# Fitting a minibinder to a bacterial acetyltransferase

The surface this binder covers on the bacterial [ribosomal protein bS18]-alanine N-acetyltransferase combines an acidic helix, strands bearing both hydrophobic and charged side chains, and loops rich in aromatic rings. The 71-residue minibinder meets it with two helices and the loop between them.

Target sequence: MTATIRPMQPADMNRVLAIERQCHGYPWPEEIFNDELAADHAHIDVLEEDGEIAGYLCWWLIAGEIEIQNVATALRYRRRGVGRRLMEYLLAEAARLEVSRMLLEVRVGNVGAIALYRAFGFTDCGLRRTYYPDGEDALLMEKFLGE

Starting binder: RRRRLTKEELFALFRRFFRRYNLDGRMSPESREEVIEEKFERYRARLVRRGEIPKDFSLEDIYRALRRERP

Predicted starting complex, target first:
């Protein structure tokens, strides 16, 4: 199996939108993906396996810190380590870019994603009450790099 | 040393932040303004700490510029 992680291209849009709708109750519209593709601080990387998009990662680099904005794995690629591979990729980018800290927000009930982030050394750093439209809180997590 | 952003570059950056968070359906409408202000202050503080913008550049400067561009 040949798998690569590469920047998202405009031609990927329909496949990315389909995955976004599978994964999130409040999916990003195409407009957000277009804006992110045009912004210097924003990055979207896709994991492509055998010509199919298995998942993607959206992240910002601002003042030496990374913020994870969106992570998604296509339904048919679940339980194949896509999230782990995307995180390994991002940590390698963080090291190359000499990033000092990584940050994210995640639903408190997303136990799978929280477990993944903890396995990569993220720790809890706060809570945003009723952050999501359905009233769920967001857990804030961070990872310090270096030292 | 890191390149300082021009005033135009700073405004464009924060305009993109503002637009992204206002389009993002994952953030509850009730929380949106407070969360955006908190995130903007964190981004401003990071940029000041890195020497990329002056420390006297404020959120008021950002909001004033955004208001001038909105009909």
């Amino acid at each position: 199996m040949t798998a690569t992680i590469r920047p998202m291209q405009p031609a990927d849009m329909n496949r990315v939108l389909a995955i976004e709708r599978q994964c999130h109750g409040y999916p990003w519209p195409e407009e957000i993906f277009n804006d992110e593709l045009a912004a210097d601080h924003a990055h979207i990387d896709v994991l492509e396996e055998d010509g199919e998009i298995a998942g993607y990662l959206c992240w910002w680099l601002i003042a030496g810190e990374i913020e994870i904005q969106n992570v998604a794995t296509a339904l048919r690629y679940r339980r194949r380590g896509v999230g782990r591979r995307l995180m390994e990729y991002l940590l390698a980018e963080a090291a190359r870019l000499e990033v000092s800290r990584m940050l994210l927000e995640v639903r408190v009930g997303n136990v799978g994603a929280i477990a993944l982030y903890r396995a990569f050394g993220f720790t809890d750093c706060g809570l945003r009450r009723t952050y999501y439209p359905d009233g769920e809180d967001a857990l804030l997590m961070e990872k310090f790099l270096g030292e | 040393r890191r390149r300082r952003l021009t005033k135009e570059e700073l405004f464009a950056l924060f305009r993109r932040f503002f637009r992204r968070y206002n389009l993002d359906g994952r953030m509850s409408p009730e929380s949106r303004e407070e969360v955006i202000e908190e995130k903007f202050e964190r981004y401003r503080a990071r940029l000041v700490r890195r020497g990329e913008i002056p420390k006297d550049f404020s959120l008021e400067d950002i909001y004033r510029a955004l208001r001038r561009e909105r009909p």

All structures and binding changes here are computed from modelled interfaces, and none is measured. Each mutant is built on and compared with the working design, the best one so far. Changes always refer to binder residues.

## Helix 2 and the connecting loop

Q: What happens when R46L and L47K are made together in helix 2?

A: Computed binding goes down sharply. Binder R46 forms salt bridges with target E65 and E67, whereas leucine only rests against target A63. Binder L47 also packs on A63, but lysine finds no lasting partner. Losing charge pairing beside acidic residues is a plausible cause, though the two changes cannot be judged separately.

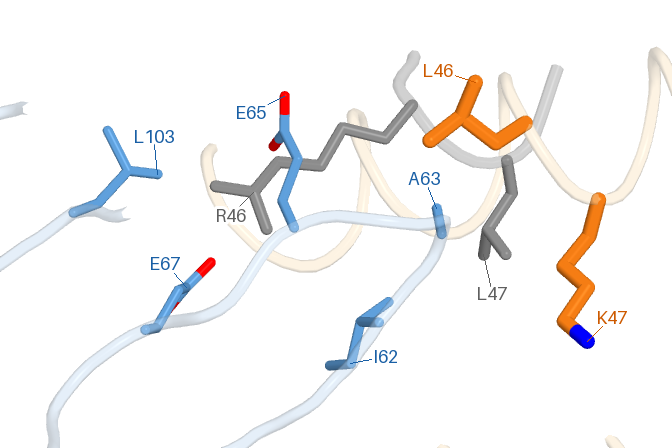
R46L and L47K near target A63, E65 and E67, with old side chains in gray, new ones in orange and target residues in blue. Throughout, dashed lines are the polar contacts of just the one model drawn; only those that persist from model to model count as bonds in the text.

Q: How does R26L in the loop fare?

A: It is strongly disfavored by the calculation. The arginine pairs with target E20, hydrogen-bonds to target H24 and N70, and lies against target Y26 and Y132. Leucine only grazes target Y26, W28 and P133, so it seems to give up a polar network for little in return.

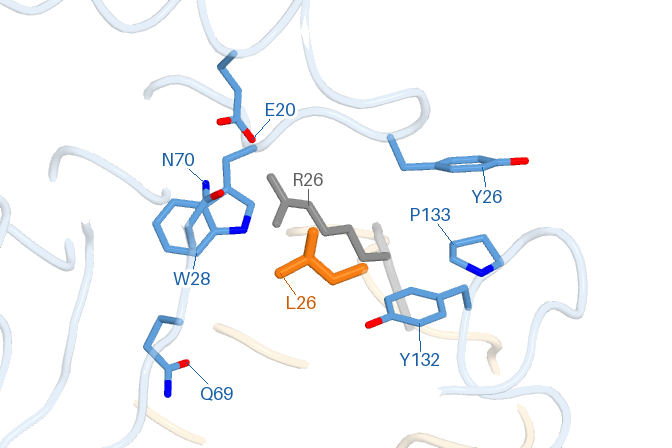
R26L beside target E20, Y26, W28, N70 and Y132.

Q: What does the pair G25P and R26Q do?

A: It outperforms the starting binder in silico and becomes the working design. Glycine hardly reaches the target, while proline settles against target Y26, W28 and P29. Glutamine gives up the arginine's polar network but packs on target Y26 and W28. That network is therefore dispensable in this setting, perhaps because ring packing and a stiffer loop compensate. Neither change is tested alone, so they share the credit.

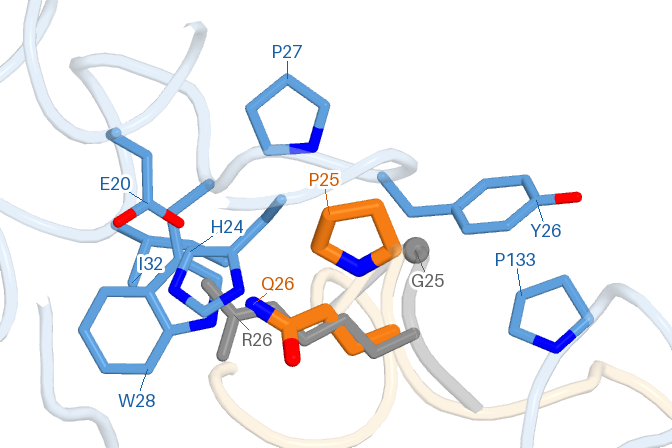
G25P and R26Q near target E20, H24, Y26 and W28.

Q: What follows from combining S28I in the loop with R46Y in helix 2?

A: The pair is predicted to be severely damaging. Binder S28 hydrogen-bonds to the backbone of target T130 and Y131, and binder R46 pairs with target E65. Isoleucine lacks the hydroxyl and tyrosine lacks the charge. The mutant has no reliably modelled position on the target, so its new contacts are unknown.

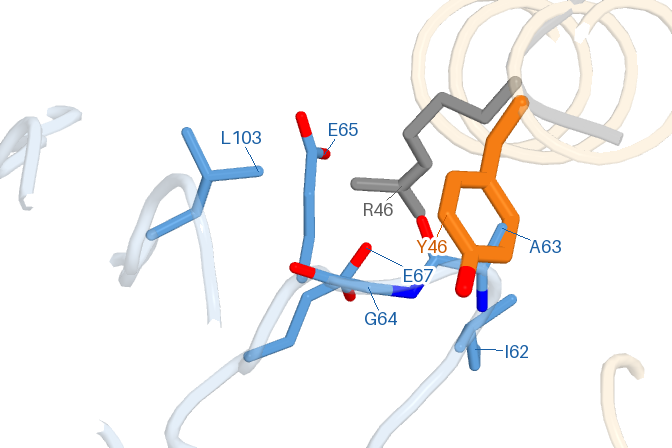
R46Y near target A63, E65 and E67, with the mutant laid onto the earlier design's pose.

## Helix 1 and the loop beside it

Q: What is the effect of Y21F in helix 1?

A: Computed binding goes down. Both rings pack on target W60, and the tyrosine hydroxyl has no evident target partner. Nearby, binder F17 loses touch with target H41, which may reflect a small shift, but the contacts do not clearly explain the result.

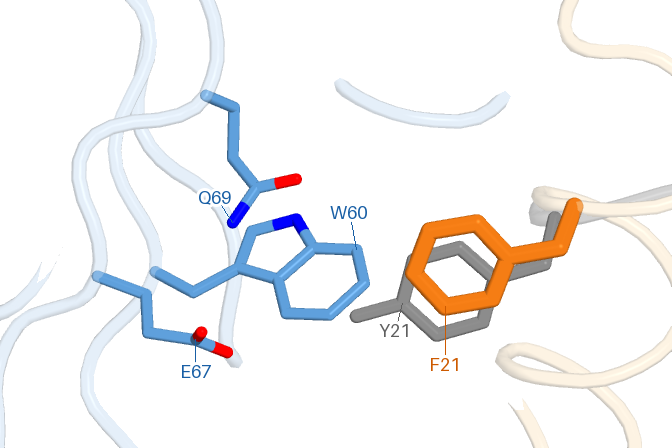
Y21F next to target W60, E67 and Q69.

Q: How does the neighboring change R20F compare?

A: It is predicted to be tolerated, scoring about level, and the working design keeps arginine. Binder R20 lies against target W28, I32, E36 and W60, with a salt bridge to E36 and a hydrogen bond to target Q69. Phenylalanine cannot make those polar bonds but packs against all the same residues. Filling this partly aromatic pocket may matter more than carrying a charge.

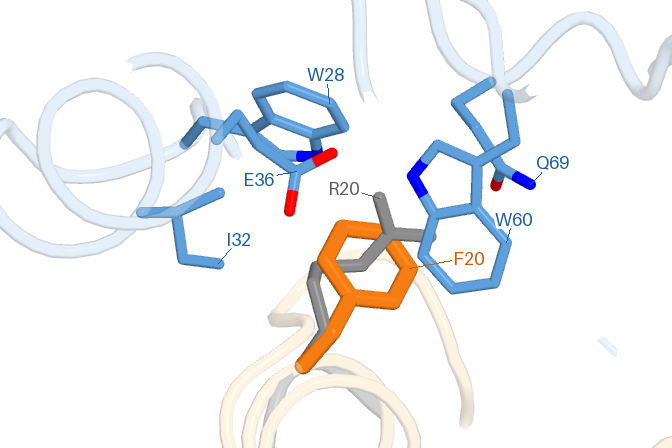
R20F among target W28, I32, E36, W60 and Q69.

Q: What does S28E do in the loop?

A: It underperforms by a wide margin in silico. The backbone-to-backbone hydrogen bond with target Y131 survives, but the serine side chain's bonds to the backbone of target T130 and Y131 disappear. Binder S31 also loses its bond to T130. A small hydroxyl donor probably suits this close approach better than a longer carboxylate, which cannot donate to backbone carbonyls.

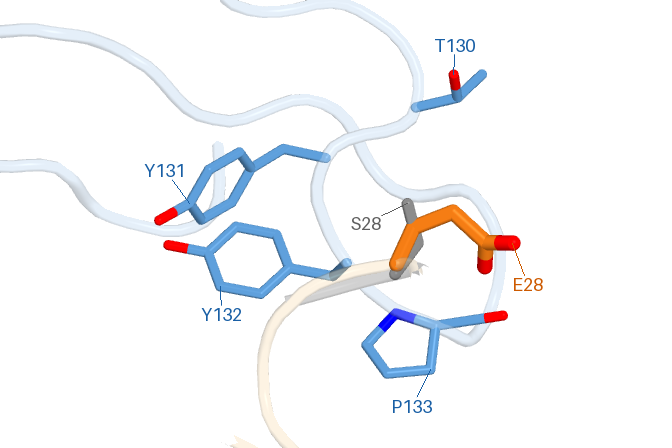
S28E alongside target T130, Y131, Y132 and P133.

Q: What comes of R20A in helix 1?

A: Computed binding drops steeply. Alanine touches only target W60, abandoning the arginine's contacts with target W28, I32, E36 and Q69. Since uncharged phenylalanine is tolerated here, the likely problem is an emptied pocket with nothing to replace the polar bonds.

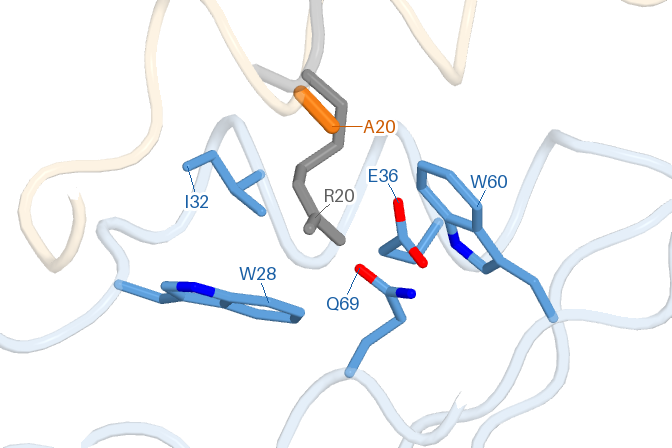
R20A with target W28, I32, E36, W60 and Q69.

Q: How do L23K in helix 1 and P25M in the loop perform together?

A: The calculation heavily disfavors them. Lysine keeps the leucine's packing on target E31 and I32 and adds salt bridges to target E31 and D35. Methionine merely brushes target Y26 and P133, where proline sits against target Y26, W28 and P29. The lost proline packing may be responsible, though neither change is isolated. Extra salt bridges alone do not ensure better predicted binding.

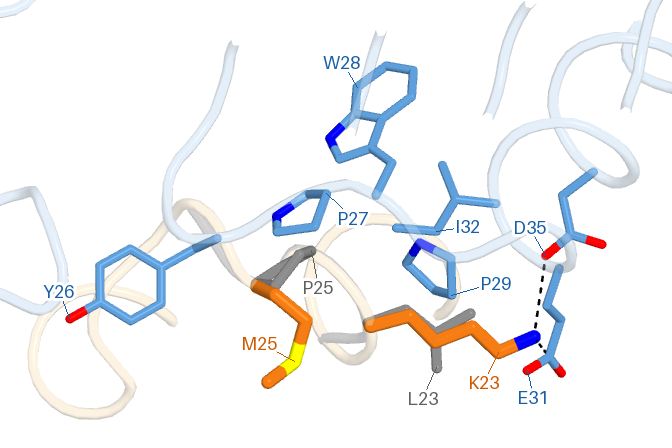
L23K and P25M near target Y26, W28, P29, E31, I32 and D35.

Q: What about F17Y in helix 1 with S28H in the loop?

A: This mutant is predicted to be very damaging. Tyrosine stays on target W60 and gains a hydrogen bond to target E67, but loses the phenylalanine's contacts with target H41 and I62. Histidine keeps the backbone pairing with target Y131 and packs on target Y132 and P133, yet the serine's side-chain bonds are gone. That loss echoes S28E, although F17Y may also contribute.

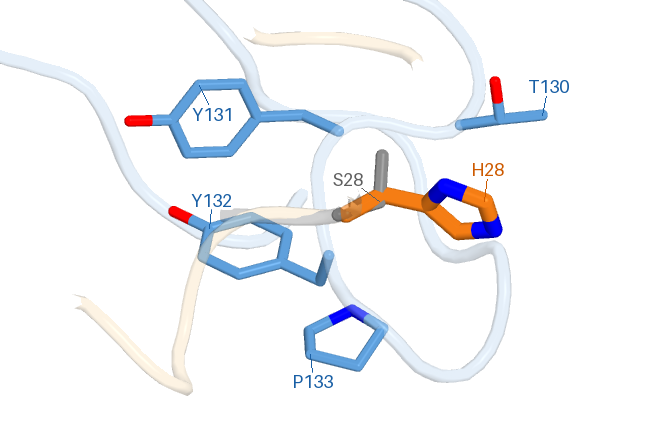
S28H beside target T130, Y131, Y132 and P133.

Q: What results from D24V in the loop?

A: Computed binding goes far down. The aspartate hydrogen-bonds to target W28, and valine trades that bond for packing on target Y26, W28, P29 and I32. Binder F17 also slips away from target H41 and I62. The specific hydrogen bond, or aspartate's influence on loop shape, seems to be worth more than the added hydrophobic contact.

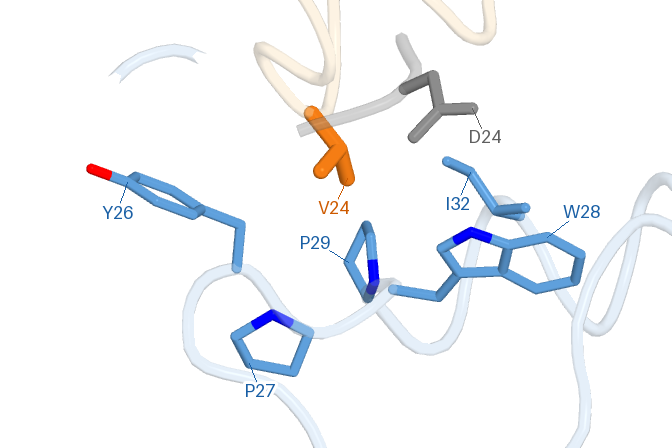
D24V near target Y26, W28, P29 and I32.

## The helices and their margins

Q: How does R20I in helix 1 combine with Y43N in helix 2?

A: The pair badly underperforms in silico. Like alanine, isoleucine reaches only target W60 in the pocket that arginine fills. Binder Y43 packs on target W60 and I62 and hydrogen-bonds to target E67, while asparagine retains just the I62 contact. Both side chains lose reach, and either could account for the decline.

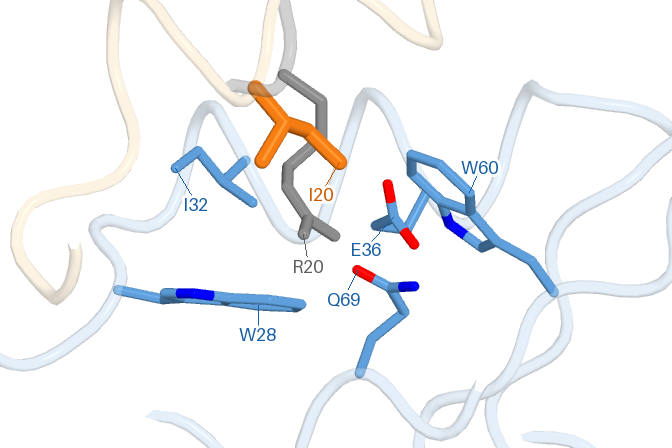
R20I among target W28, I32, E36, W60 and Q69.

Q: What does F17M do in helix 1?

A: Computed binding goes up, and the change enters the working design. Phenylalanine touches target H41, W60 and I62, whereas methionine packs only on W60. Binder L13 now reaches I62, while binder Y43 leaves W60. A flexible side chain may let the helix settle more comfortably, but the contacts alone do not account for the gain.

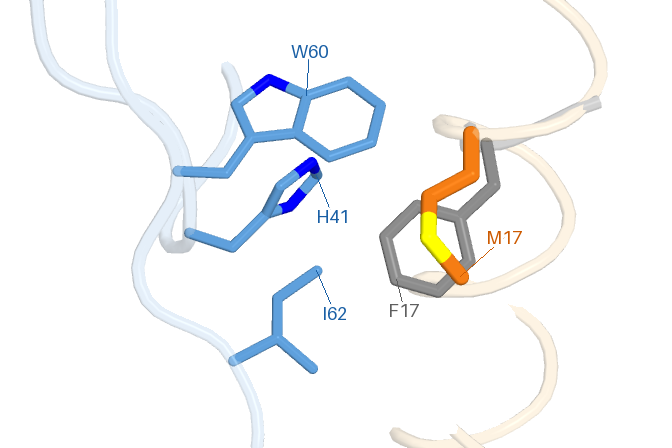
F17M against target H41, W60 and I62.

Q: What is the outcome of L13Q with R19K, both in helix 1?

A: They are disfavored by the calculation. Lysine preserves the arginine's salt bridges to target E31 and D35. Glutamine keeps the leucine's contact with target H41 but loses target I62. A polar side chain beside that hydrophobic residue is the more visible suspect, though the pair is not separated.

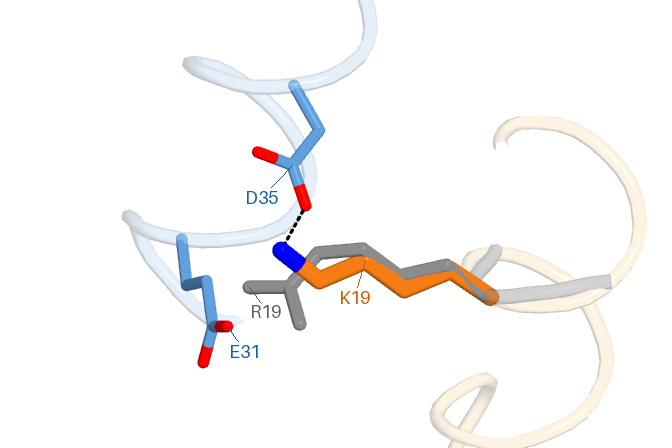
R19K facing target E31 and D35.

Q: How does R16K in helix 1 fare?

A: Computed binding is essentially unchanged, and the working design retains arginine. Binder R16 packs on target A39 and H41, and lysine keeps only H41. The A39 contact appears to contribute little.

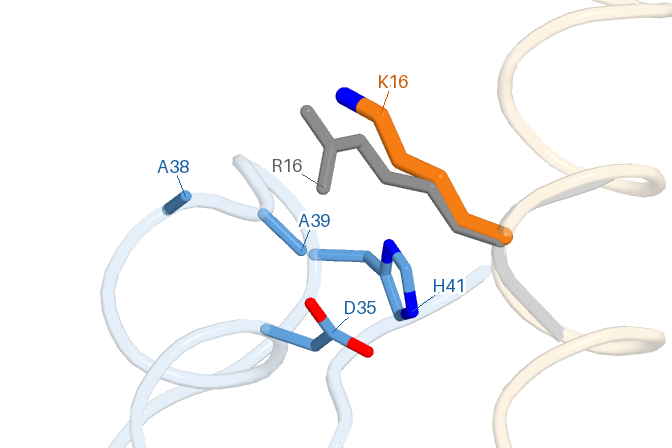
R16K near target D35, A38, A39 and H41.

Q: What do L23Y in helix 1 and M27N in the loop produce?

A: Computed binding falls a long way. Leucine packs on target E31 and I32, but tyrosine scarcely meets I32. Asparagine, like methionine, contacts target Y131. Next door, binder R19 loses its salt bridge to E31, and binder S28 loses a hydrogen bond to the Y131 backbone. Either change may be unsettling its neighbors.

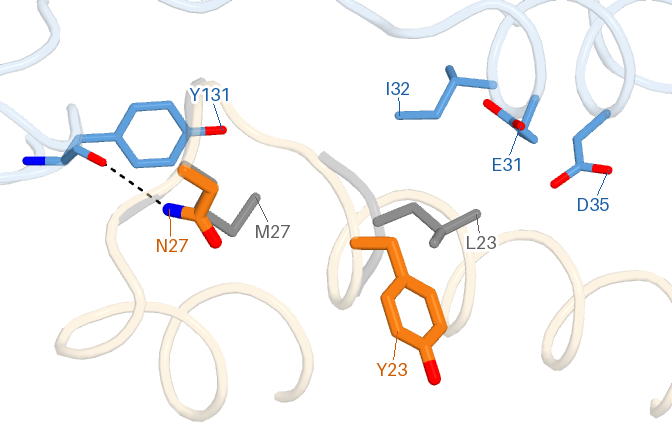
L23Y and M27N with target E31, I32, D35 and Y131.

## The whole interface

The best design carries F17M, G25P and R26Q. It far outperforms the starting binder in silico, and its interface is modelled with confidence.

Final binder: RRRRLTKEELFALFRRMFRRYNLDPQMSPESREEVIEEKFERYRARLVRRGEIPKDFSLEDIYRALRRERP

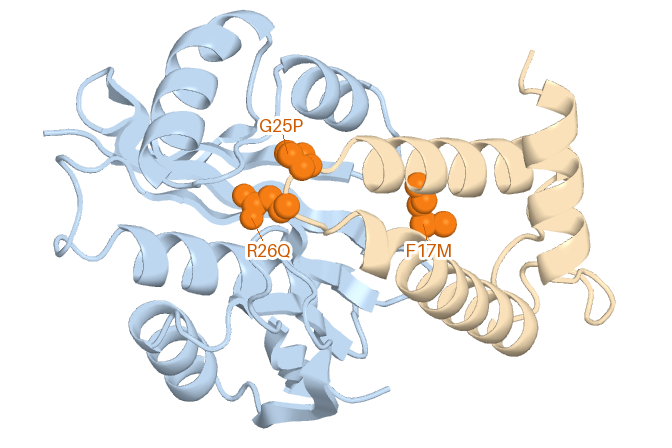
The final complex, with the target in pale blue, the binder in pale orange and side chains that differ from the start as orange spheres.

On helix 1, the predictions favor a large side chain at binder position 20, arginine or phenylalanine, spanning target W28, I32 and W60. Around W60, they prefer methionine to phenylalanine at binder position 17 and tyrosine to phenylalanine at 21. Position 16 accepts arginine or lysine.

In the binder's loop, they favor D24 bonding to target W28, the P25 and Q26 pair against the target's rings, and S28 bonding to the backbone of target T130 and Y131. Evidence from paired changes more tentatively supports keeping binder L13, L23, M27 and L47 for packing, and Y43 and R46 facing target E67 and E65.

The predictions argue against emptying the pocket at position 20, putting bulkier residues in place of S28, or trading the D24 hydrogen bond for hydrophobic contact.